# Tuning a nanobody against a RelE/ParE family toxin

The target, a type II toxin-antitoxin system RelE/ParE family toxin from an Anaerolineae bacterium: MAGYKVVLSKRASKGLARLSPAARRTAEQVIETYLTTTPLTPIPGKTKRLRGKLAYLMQYDLSYGDRLWYWVDQAEHKVYIEYIGPHP

The starting nanobody (VHH): QVQLAESGGGLVQAGGSLRLSCAASGRTSSIRIMGWFRQAPGKERDFVAGIFVSDGETYYADSVKGRFTITRDNYKNTLYLQMDSLKPEDTAVYYCKGLEPRPYDPTGENVWGQGTLVTVSS

This is the structural model for those sequences.
């Protein structure tokens, strides 16, 4: 099974660059491993669906109160990251 | 609910330019990603370019970087692909795509246009 290609919005890219070095390494690992391989498999305690108008988004809880918001084009094997950073 | 209609395809000589348009109609406010794909005869459909509706960030296949430009007119709900420095290997049917979220589902659903043929002669 081919893996997923991960694509960041402008906000997500800026958010990633503004993370502390440790948080950025964690986010990059999540992108390169979990999101590239099994982005639709929930991880208890780490991933959850957002609510309301954002219910199409999943949140991955990063270190230090930061989070990553993403959703998936399963047919084209792409993951879109809309936000990375602290609670907005 | 969402309909996509491409236009602007045609025959052009190598080195030439074309601009493709994709008019989106219907319930377009749910679309979060738009993009262009292409399919050459006997090949799989390949990604060309995409754009985040949320903030306008664009991304491209390596084979078209620097030659193609995707833009979106939010007011007209129209997606464009400016294709410059065209090569014979760019010959394909070009498809407009929209990706909309499913309610309460982290996956999206693709909406496709019917395609427009671009032929680049040598």
């Amino acid at each position: 099974m081919a893996g997923y290609k991960v694509v960041l919005s402008k906000r997500a890219s800026k958010g990633l660059a503004r993370l502390s070095p440790a948080a950025r390494r964690t986010a990059e690992q999540v992108i390169e491993t979990y999101l590239t391989t099994t982005p639709l498999t929930p991880i208890p305690g780490k991933t959850k669906r957002l609510r309301g108008k954002l219910a199409y988004l999943m949140q991955y809880d990063l270190s230090y109160g930061d989070r990553l918001w993403y959703w998936v084009d399963q047919a084209e094997h792409k993951v879109y990251i809309e936000y990375i950073g602290p609670h907005p | 609910q969402v309909q996509l209609a491409e236009s602007g395809g045609g025959l052009v000589q190598a080195g030439g330019s074309l601009r493709l348009s994709c008019a989106a109609s219907g319930r377009t406010s749910s679309i979060r990603i738009m993009g262009w794909f292409r399919q050459a005869p006997g090949k799989e459909r390949d990604f060309v370019a995409g754009i985040f509706v949320s903030d306008g960030e664009t991304y491209y296949a390596d084979s078209v970087k620097g030659r193609f430009t995707i833009t979106r007119d939010n007011y007209k709900n129209t997606l464009y692909l400016q294709m410059d420095s065209l090569k014979p290997e760019d010959t394909a049917v070009y498809y407009c795509k929209g990706l909309e979220p499913r309610p309460y589902d982290p996956t999206g659903e693709n909406v496709w246009g019917q395609g427009t043929l671009v032929t680049v002669s040598s």

The site lies largely on the target's strands. The nanobody's CDR2 loop meets the stretch from Val7 to Arg11, along with Tyr80 and Glu82. CDR1 and CDR3 cover target Tyr56, Trp71 and Tyr80, and CDR3 also pairs with target Asp73. Residues are numbered sequentially along each chain, without an antibody numbering scheme.

Every structure and outcome here comes from computation, and none from measurement. Each round makes one replacement in the nanobody and compares it with the reference, the best design so far.

## Round 1: Thr107Tyr

Thr107, in CDR3, only grazes target Gln74. With tyrosine in its place, the nanobody is predicted to bind far more loosely.

No dependable model of the complex emerges. The large ring may not fit where threonine does, though the contacts do not establish this. The starting design remains the reference.

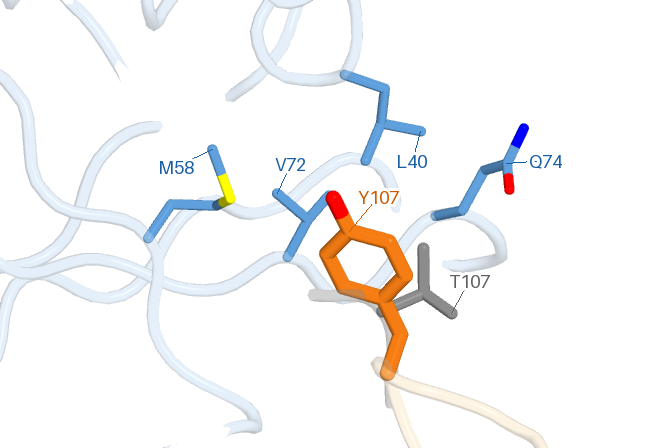
Thr107Tyr overlaid on the reference pose near target Leu40, Met58, Val72 and Gln74, with the old side chain gray, the new one orange and the target's residues blue. In every panel, a dashed line is a polar contact in that particular model; the text goes by what most predictions agree on, which may be fewer bonds.

## Round 2: Asp55Glu

Asp55, in CDR2, hydrogen-bonds to target Ser9 and the backbone of Lys10 and Arg11, and rests against Lys10. With glutamate in place, predicted binding falls sharply.

The variant cannot be positioned reliably, and Asp55 stays. The charge is unchanged, so the extra methylene probably carries the carboxylate past its partners.

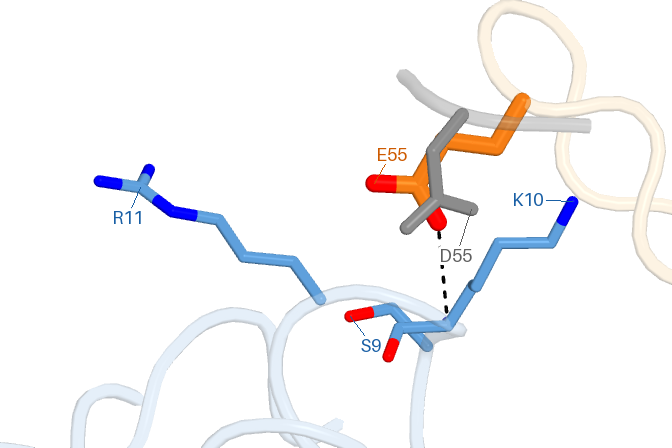
Asp55Glu beside target Ser9, Lys10 and Arg11.

## Round 3: Glu57Gly

Glu57, also in CDR2, lies against target Ser9 and Lys10 without hydrogen-bonding to either. In the prediction, the glycine variant looks like a far better binder than the reference.

Gly57 just brushes Lys10, while nanobody Thr107 settles against target Gln74. Glutamate may have been crowding the site or paying to shed water without a bond in return. Glycine's backbone freedom could also help the loop. This variant becomes the reference.

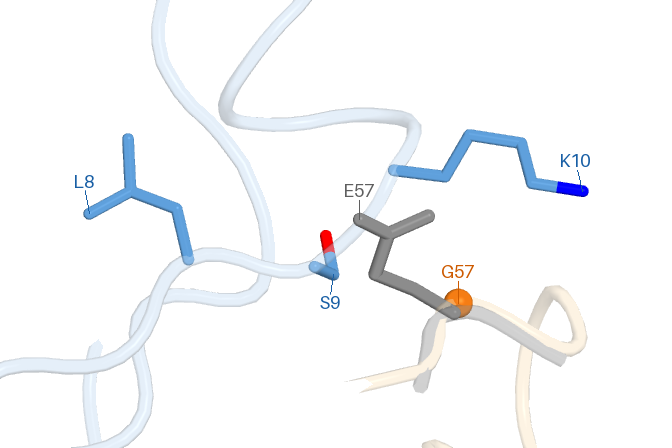
Glu57Gly beside target Leu8, Ser9 and Lys10.

## Round 4: Gly57Asp

Aspartate now replaces Gly57, which has only faint contact with target Lys10. Against the target, this variant is predicted to perform far worse than the reference.

Its placement is uncertain. Both acids trail glycine despite the nearby lysine, suggesting that space or flexibility matters more here than charge pairing. Gly57 is retained.

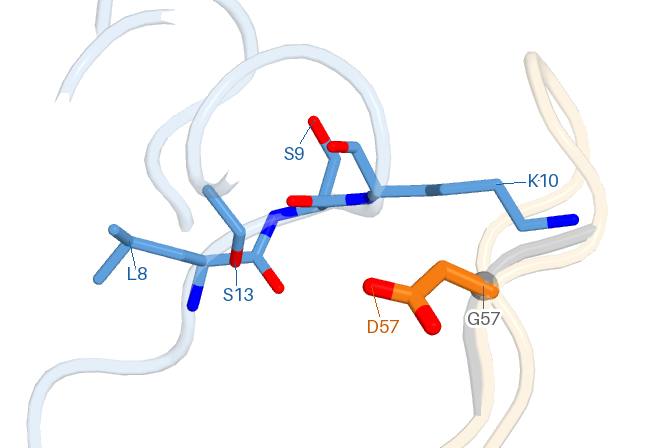
Gly57Asp overlaid on the reference pose near target Leu8, Ser9, Lys10 and Ser13.

## Round 5: Asp55Tyr

In the reference, Asp55 keeps its bonds to target Ser9, Lys10 and Arg11, and its own backbone also bonds to Lys10. The tyrosine variant is expected to bind much more loosely.

No clear binding arrangement is found. A bulky, neutral ring probably cannot reproduce the short carboxylate's hydrogen bonds, so aspartate remains.

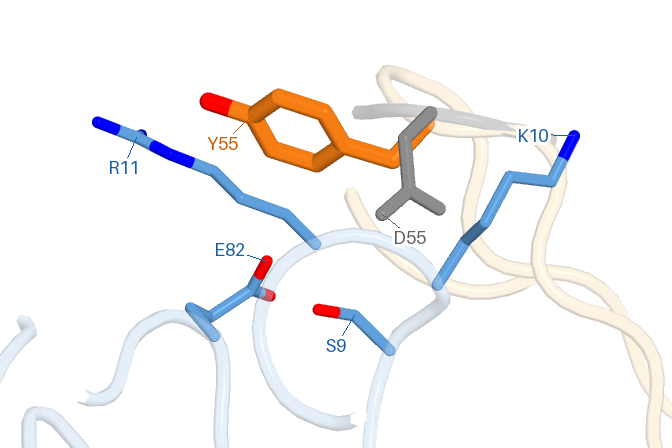
Asp55Tyr overlaid on the reference pose near target Ser9, Lys10, Arg11 and Glu82.

## Round 6: Ser54Tyr

Ser54, in CDR2, hydrogen-bonds to target Glu82. With tyrosine there, computed binding drops steeply.

The complex is too uncertain to interpret. Tyrosine also has a hydroxyl, but holds it much farther from the backbone, probably overshooting Glu82. Serine is kept.

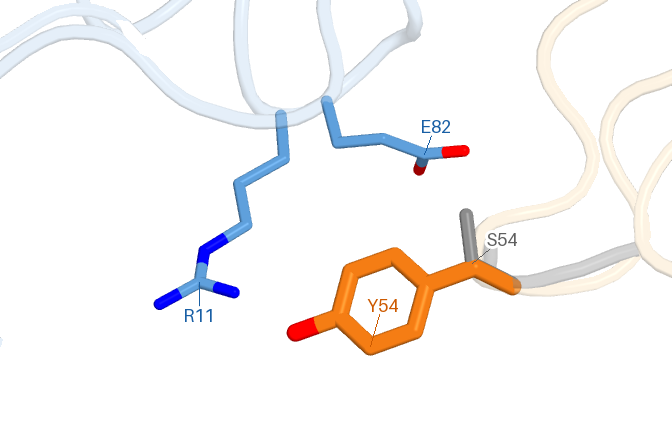
Ser54Tyr overlaid on the reference pose near target Arg11 and Glu82.

## Round 7: Phe52Tyr

The ring of Phe52, in CDR2, nestles against target Val7, Leu8, Ser9, Tyr80 and Glu82. As modelled, the tyrosine variant looks like a much worse binder.

Tyr52 keeps that packing and adds hydrogen bonds to the backbone of Val7 and Ser9, while nanobody Tyr104 reaches target Ala55. However, nanobody Ser54 loses its bond to Glu82, Asp55 its bond to Ser9, and Lys97 a salt bridge that the reference makes with target Glu76. Accommodating the hydroxyl seems to disturb more than it adds. Phe52 stays.

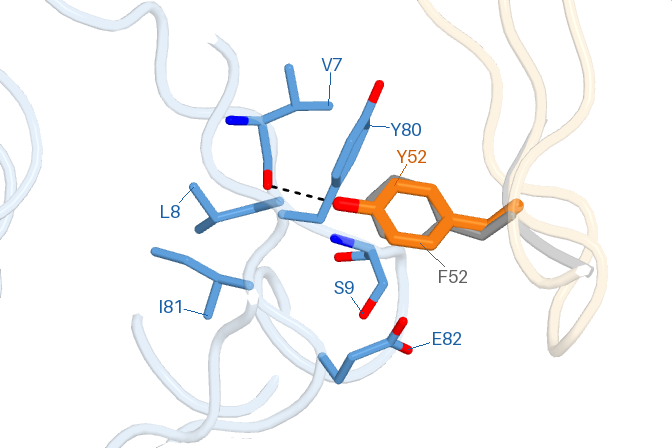
Phe52Tyr among target Val7, Leu8, Ser9, Tyr80, Ile81 and Glu82.

## Round 8: Arg102Ala

Arg102, in CDR3, makes only glancing contact with target Arg49. The alanine variant is predicted to perform far worse than the reference.

It yields no trustworthy complex, and so slight a contact does not explain the loss. Arginine, which is retained, may help shape CDR3.

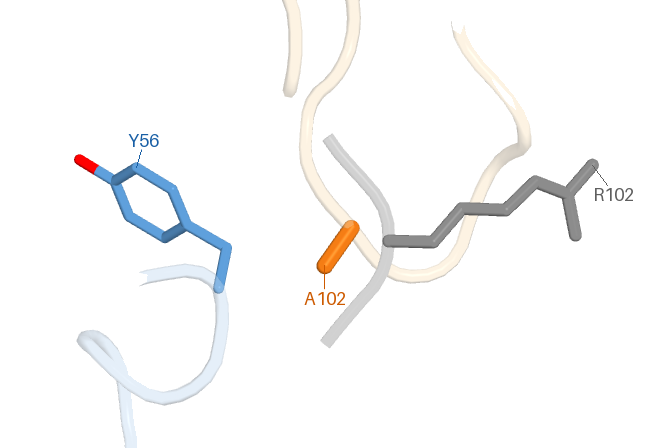
Arg102Ala overlaid on the reference pose near target Tyr56.

## Round 9: Asp55Ser

Serine offers a small polar alternative to Asp55 in its hydrogen bonds with target Ser9, Lys10 and Arg11. This nanobody is predicted to bind far more loosely.

Its position on the target is unresolved, and Asp55 stays. Together with glutamate and tyrosine, this suggests that the site needs both a carboxylate and the right reach.

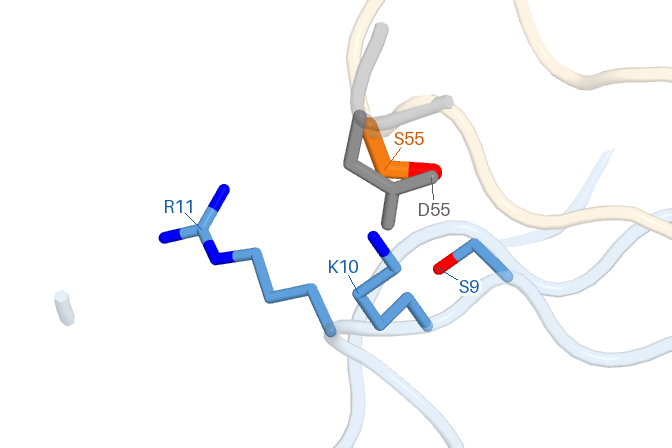
Asp55Ser overlaid on the reference pose near target Ser9, Lys10 and Arg11.

## Round 10: Phe52Glu

Glutamate replaces the Phe52 ring that lies between target Val7 to Ser9 and Tyr80 and Glu82. With it in place, expected binding falls a long way.

No convincing complex forms in the model. Losing the ring and putting an acid beside Glu82 could both contribute. The reference is unchanged.

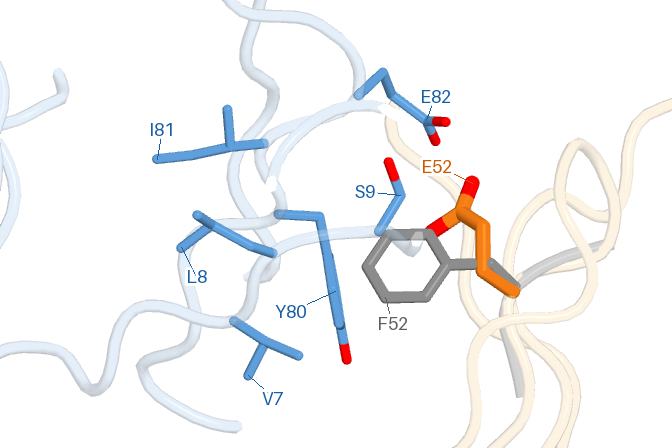
Phe52Glu overlaid on the reference pose near target Val7, Leu8, Ser9, Tyr80, Ile81 and Glu82.

## Round 11: Phe52Arg

Arginine brings a positive charge to the same spot, where Phe52 touches target Glu82 as well as Val7 and Tyr80. By prediction, this variant looks like a far worse binder.

It has no reliable placement. Both charges fare badly, so the patch appears to prefer a nonpolar ring even to a possible salt bridge. Phenylalanine remains.

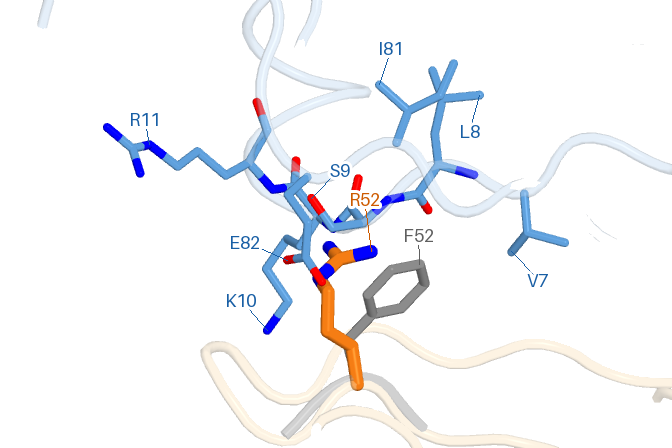
Phe52Arg overlaid on the reference pose near target Val7 to Arg11, Ile81 and Glu82.

## Round 12: Asp55Pro

Asp55 engages the target's Ser9 to Arg11 stretch through both side chain and backbone. With proline there, the variant's computed performance is far below the reference's.

The binding geometry is left in doubt. Like tyrosine and serine, proline lacks the carboxylate, and it also removes the backbone NH and may distort the loop. Aspartate is kept.

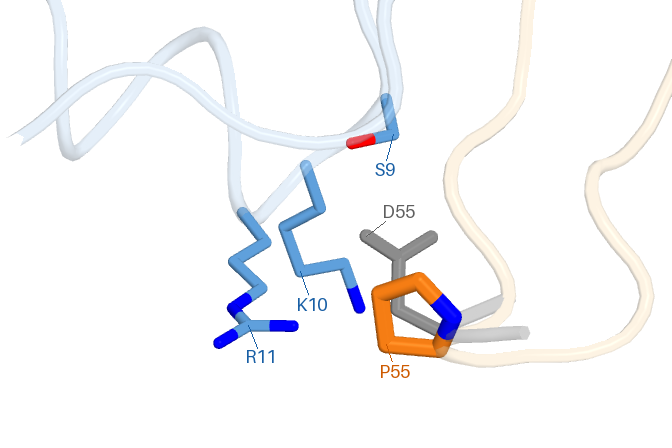
Asp55Pro overlaid on the reference pose near target Ser9, Lys10 and Arg11.

## Round 13: Lys97Thr

Lys97, at the base of CDR3, forms salt bridges with target Asp73 and Glu76. The threonine variant is expected to bind much more loosely.

The model cannot place it with confidence. Short, neutral threonine presumably leaves this acidic patch without its partner, so Lys97 stays.

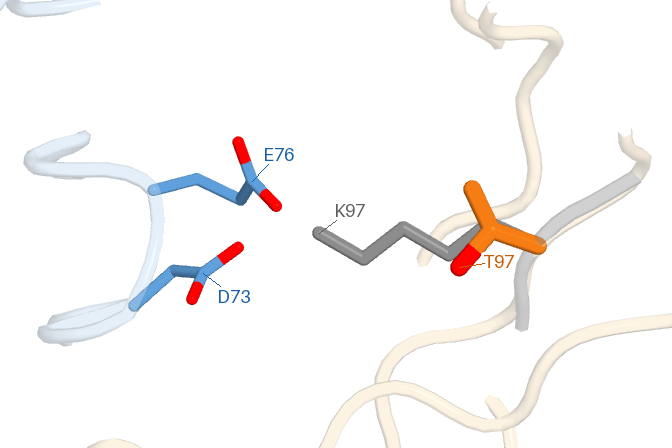
Lys97Thr overlaid on the reference pose near target Asp73 and Glu76.

## Round 14: Pro103Leu

Pro103, in CDR3, hydrogen-bonds through its backbone to target Arg49. With leucine in place, predicted binding falls heavily.

No settled arrangement emerges. Leucine could in principle make the same backbone bond, so proline's contribution may be to hold the loop in shape. It is retained.

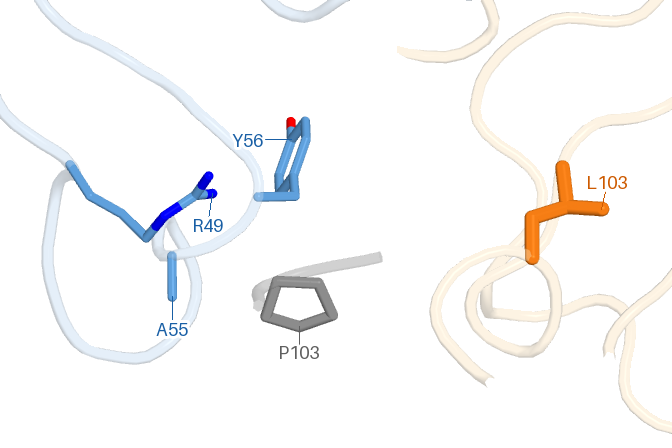
Pro103Leu overlaid on the reference pose near target Arg49, Ala55 and Tyr56.

## Round 15: Pro106Leu

Pro106, farther along CDR3, shares a backbone-to-backbone hydrogen bond with target Val72. In the model, the leucine variant looks like neither a better nor a worse binder.

Leu106 gives up that bond but leans against target Arg49 and Met58. Nanobody Asp55 gains packing with target Ser9, while Lys97 loses its bridge to Glu76. The gains and losses seem to cancel, and the reference keeps Pro106.

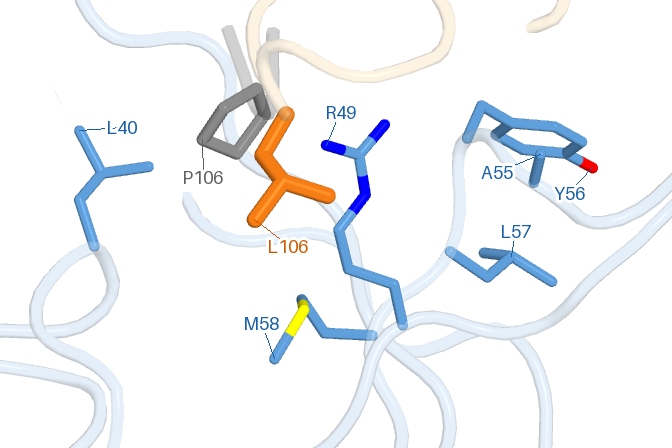
Pro106Leu near target Leu40, Arg49, Ala55, Tyr56, Leu57 and Met58.

## Round 16: Phe52Leu

Leucine puts a smaller nonpolar side chain where Phe52 meets target Val7, Leu8, Ser9, Tyr80 and Glu82. This variant is predicted to perform far worse than the reference.

The resulting complex is unreliable. Hydrophobicity alone appears insufficient: considering the other replacements here, the patch seems to need a flat ring with no polar tip. Phe52 stays.

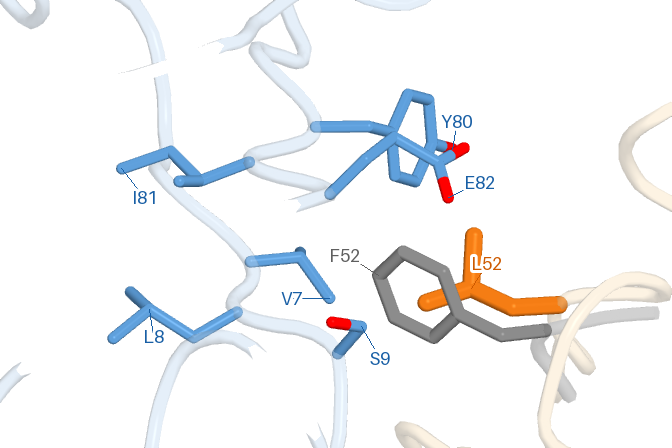
Phe52Leu overlaid on the reference pose near target Val7, Leu8, Ser9, Tyr80, Ile81 and Glu82.

## Round 17: Asp105Thr

Asp105, in CDR3, is only just in contact with target Arg49. The threonine variant is predicted to bind more tightly.

Thr105 itself merely skims Arg49 and Tyr56, and the gains lie elsewhere. Nanobody Tyr104 makes a backbone hydrogen bond to Arg49, Pro106 rests on target Met58, and framework Arg45 takes over the Glu76 salt bridge from Lys97. The neutral, branched side chain may let CDR3 settle more favorably. This variant becomes the reference.

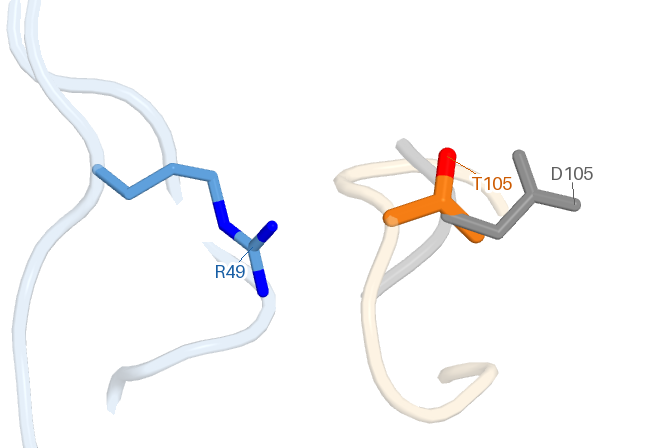
Asp105Thr beside target Arg49.

## The resulting design

The best design carries Glu57Gly and Asp105Thr. Its interface is modelled with confidence, and it is predicted to bind far better than the starting nanobody.

Its sequence: QVQLAESGGGLVQAGGSLRLSCAASGRTSSIRIMGWFRQAPGKERDFVAGIFVSDGGTYYADSVKGRFTITRDNYKNTLYLQMDSLKPEDTAVYYCKGLEPRPYTPTGENVWGQGTLVTVSS

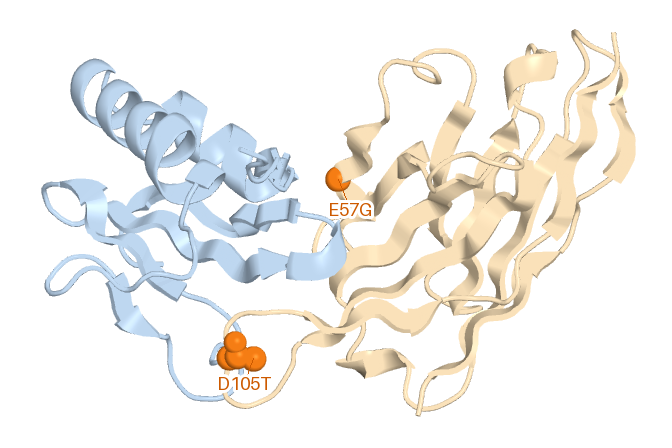
The final complex, with the target pale blue, the nanobody pale orange and the side chains that differ from the start as orange spheres.

## What this target wants from a binder

In CDR2, the predictions favor a precise fit: phenylalanine at 52 against target Val7 to Ser9 and Tyr80, a small hydrogen-bonding serine at 54 for Glu82, and aspartate at 55 for Ser9 to Arg11. Glycine is preferred at 57.

In CDR3, they favor lysine at 97 opposite target Asp73, while Glu76 can pair with nanobody Arg45 instead. Arg102 and Pro103 are worth keeping, possibly for loop shape. Threonine is preferred to aspartate at 105, and 106 accepts proline or leucine.

Nanobody Arg32, Ile33, Tyr59, Leu99 and Pro101 together cover the aromatic surface of target Tyr56, Trp71 and Tyr80, although no round tests them.

The predictions argue against acids at 57, tyrosine at 54 or 107, and even conservative replacements at 52 and 55. The gains they favor come from replacing acidic residues that sit near the target without bonding to it, while preserving the side chains that already fit closely.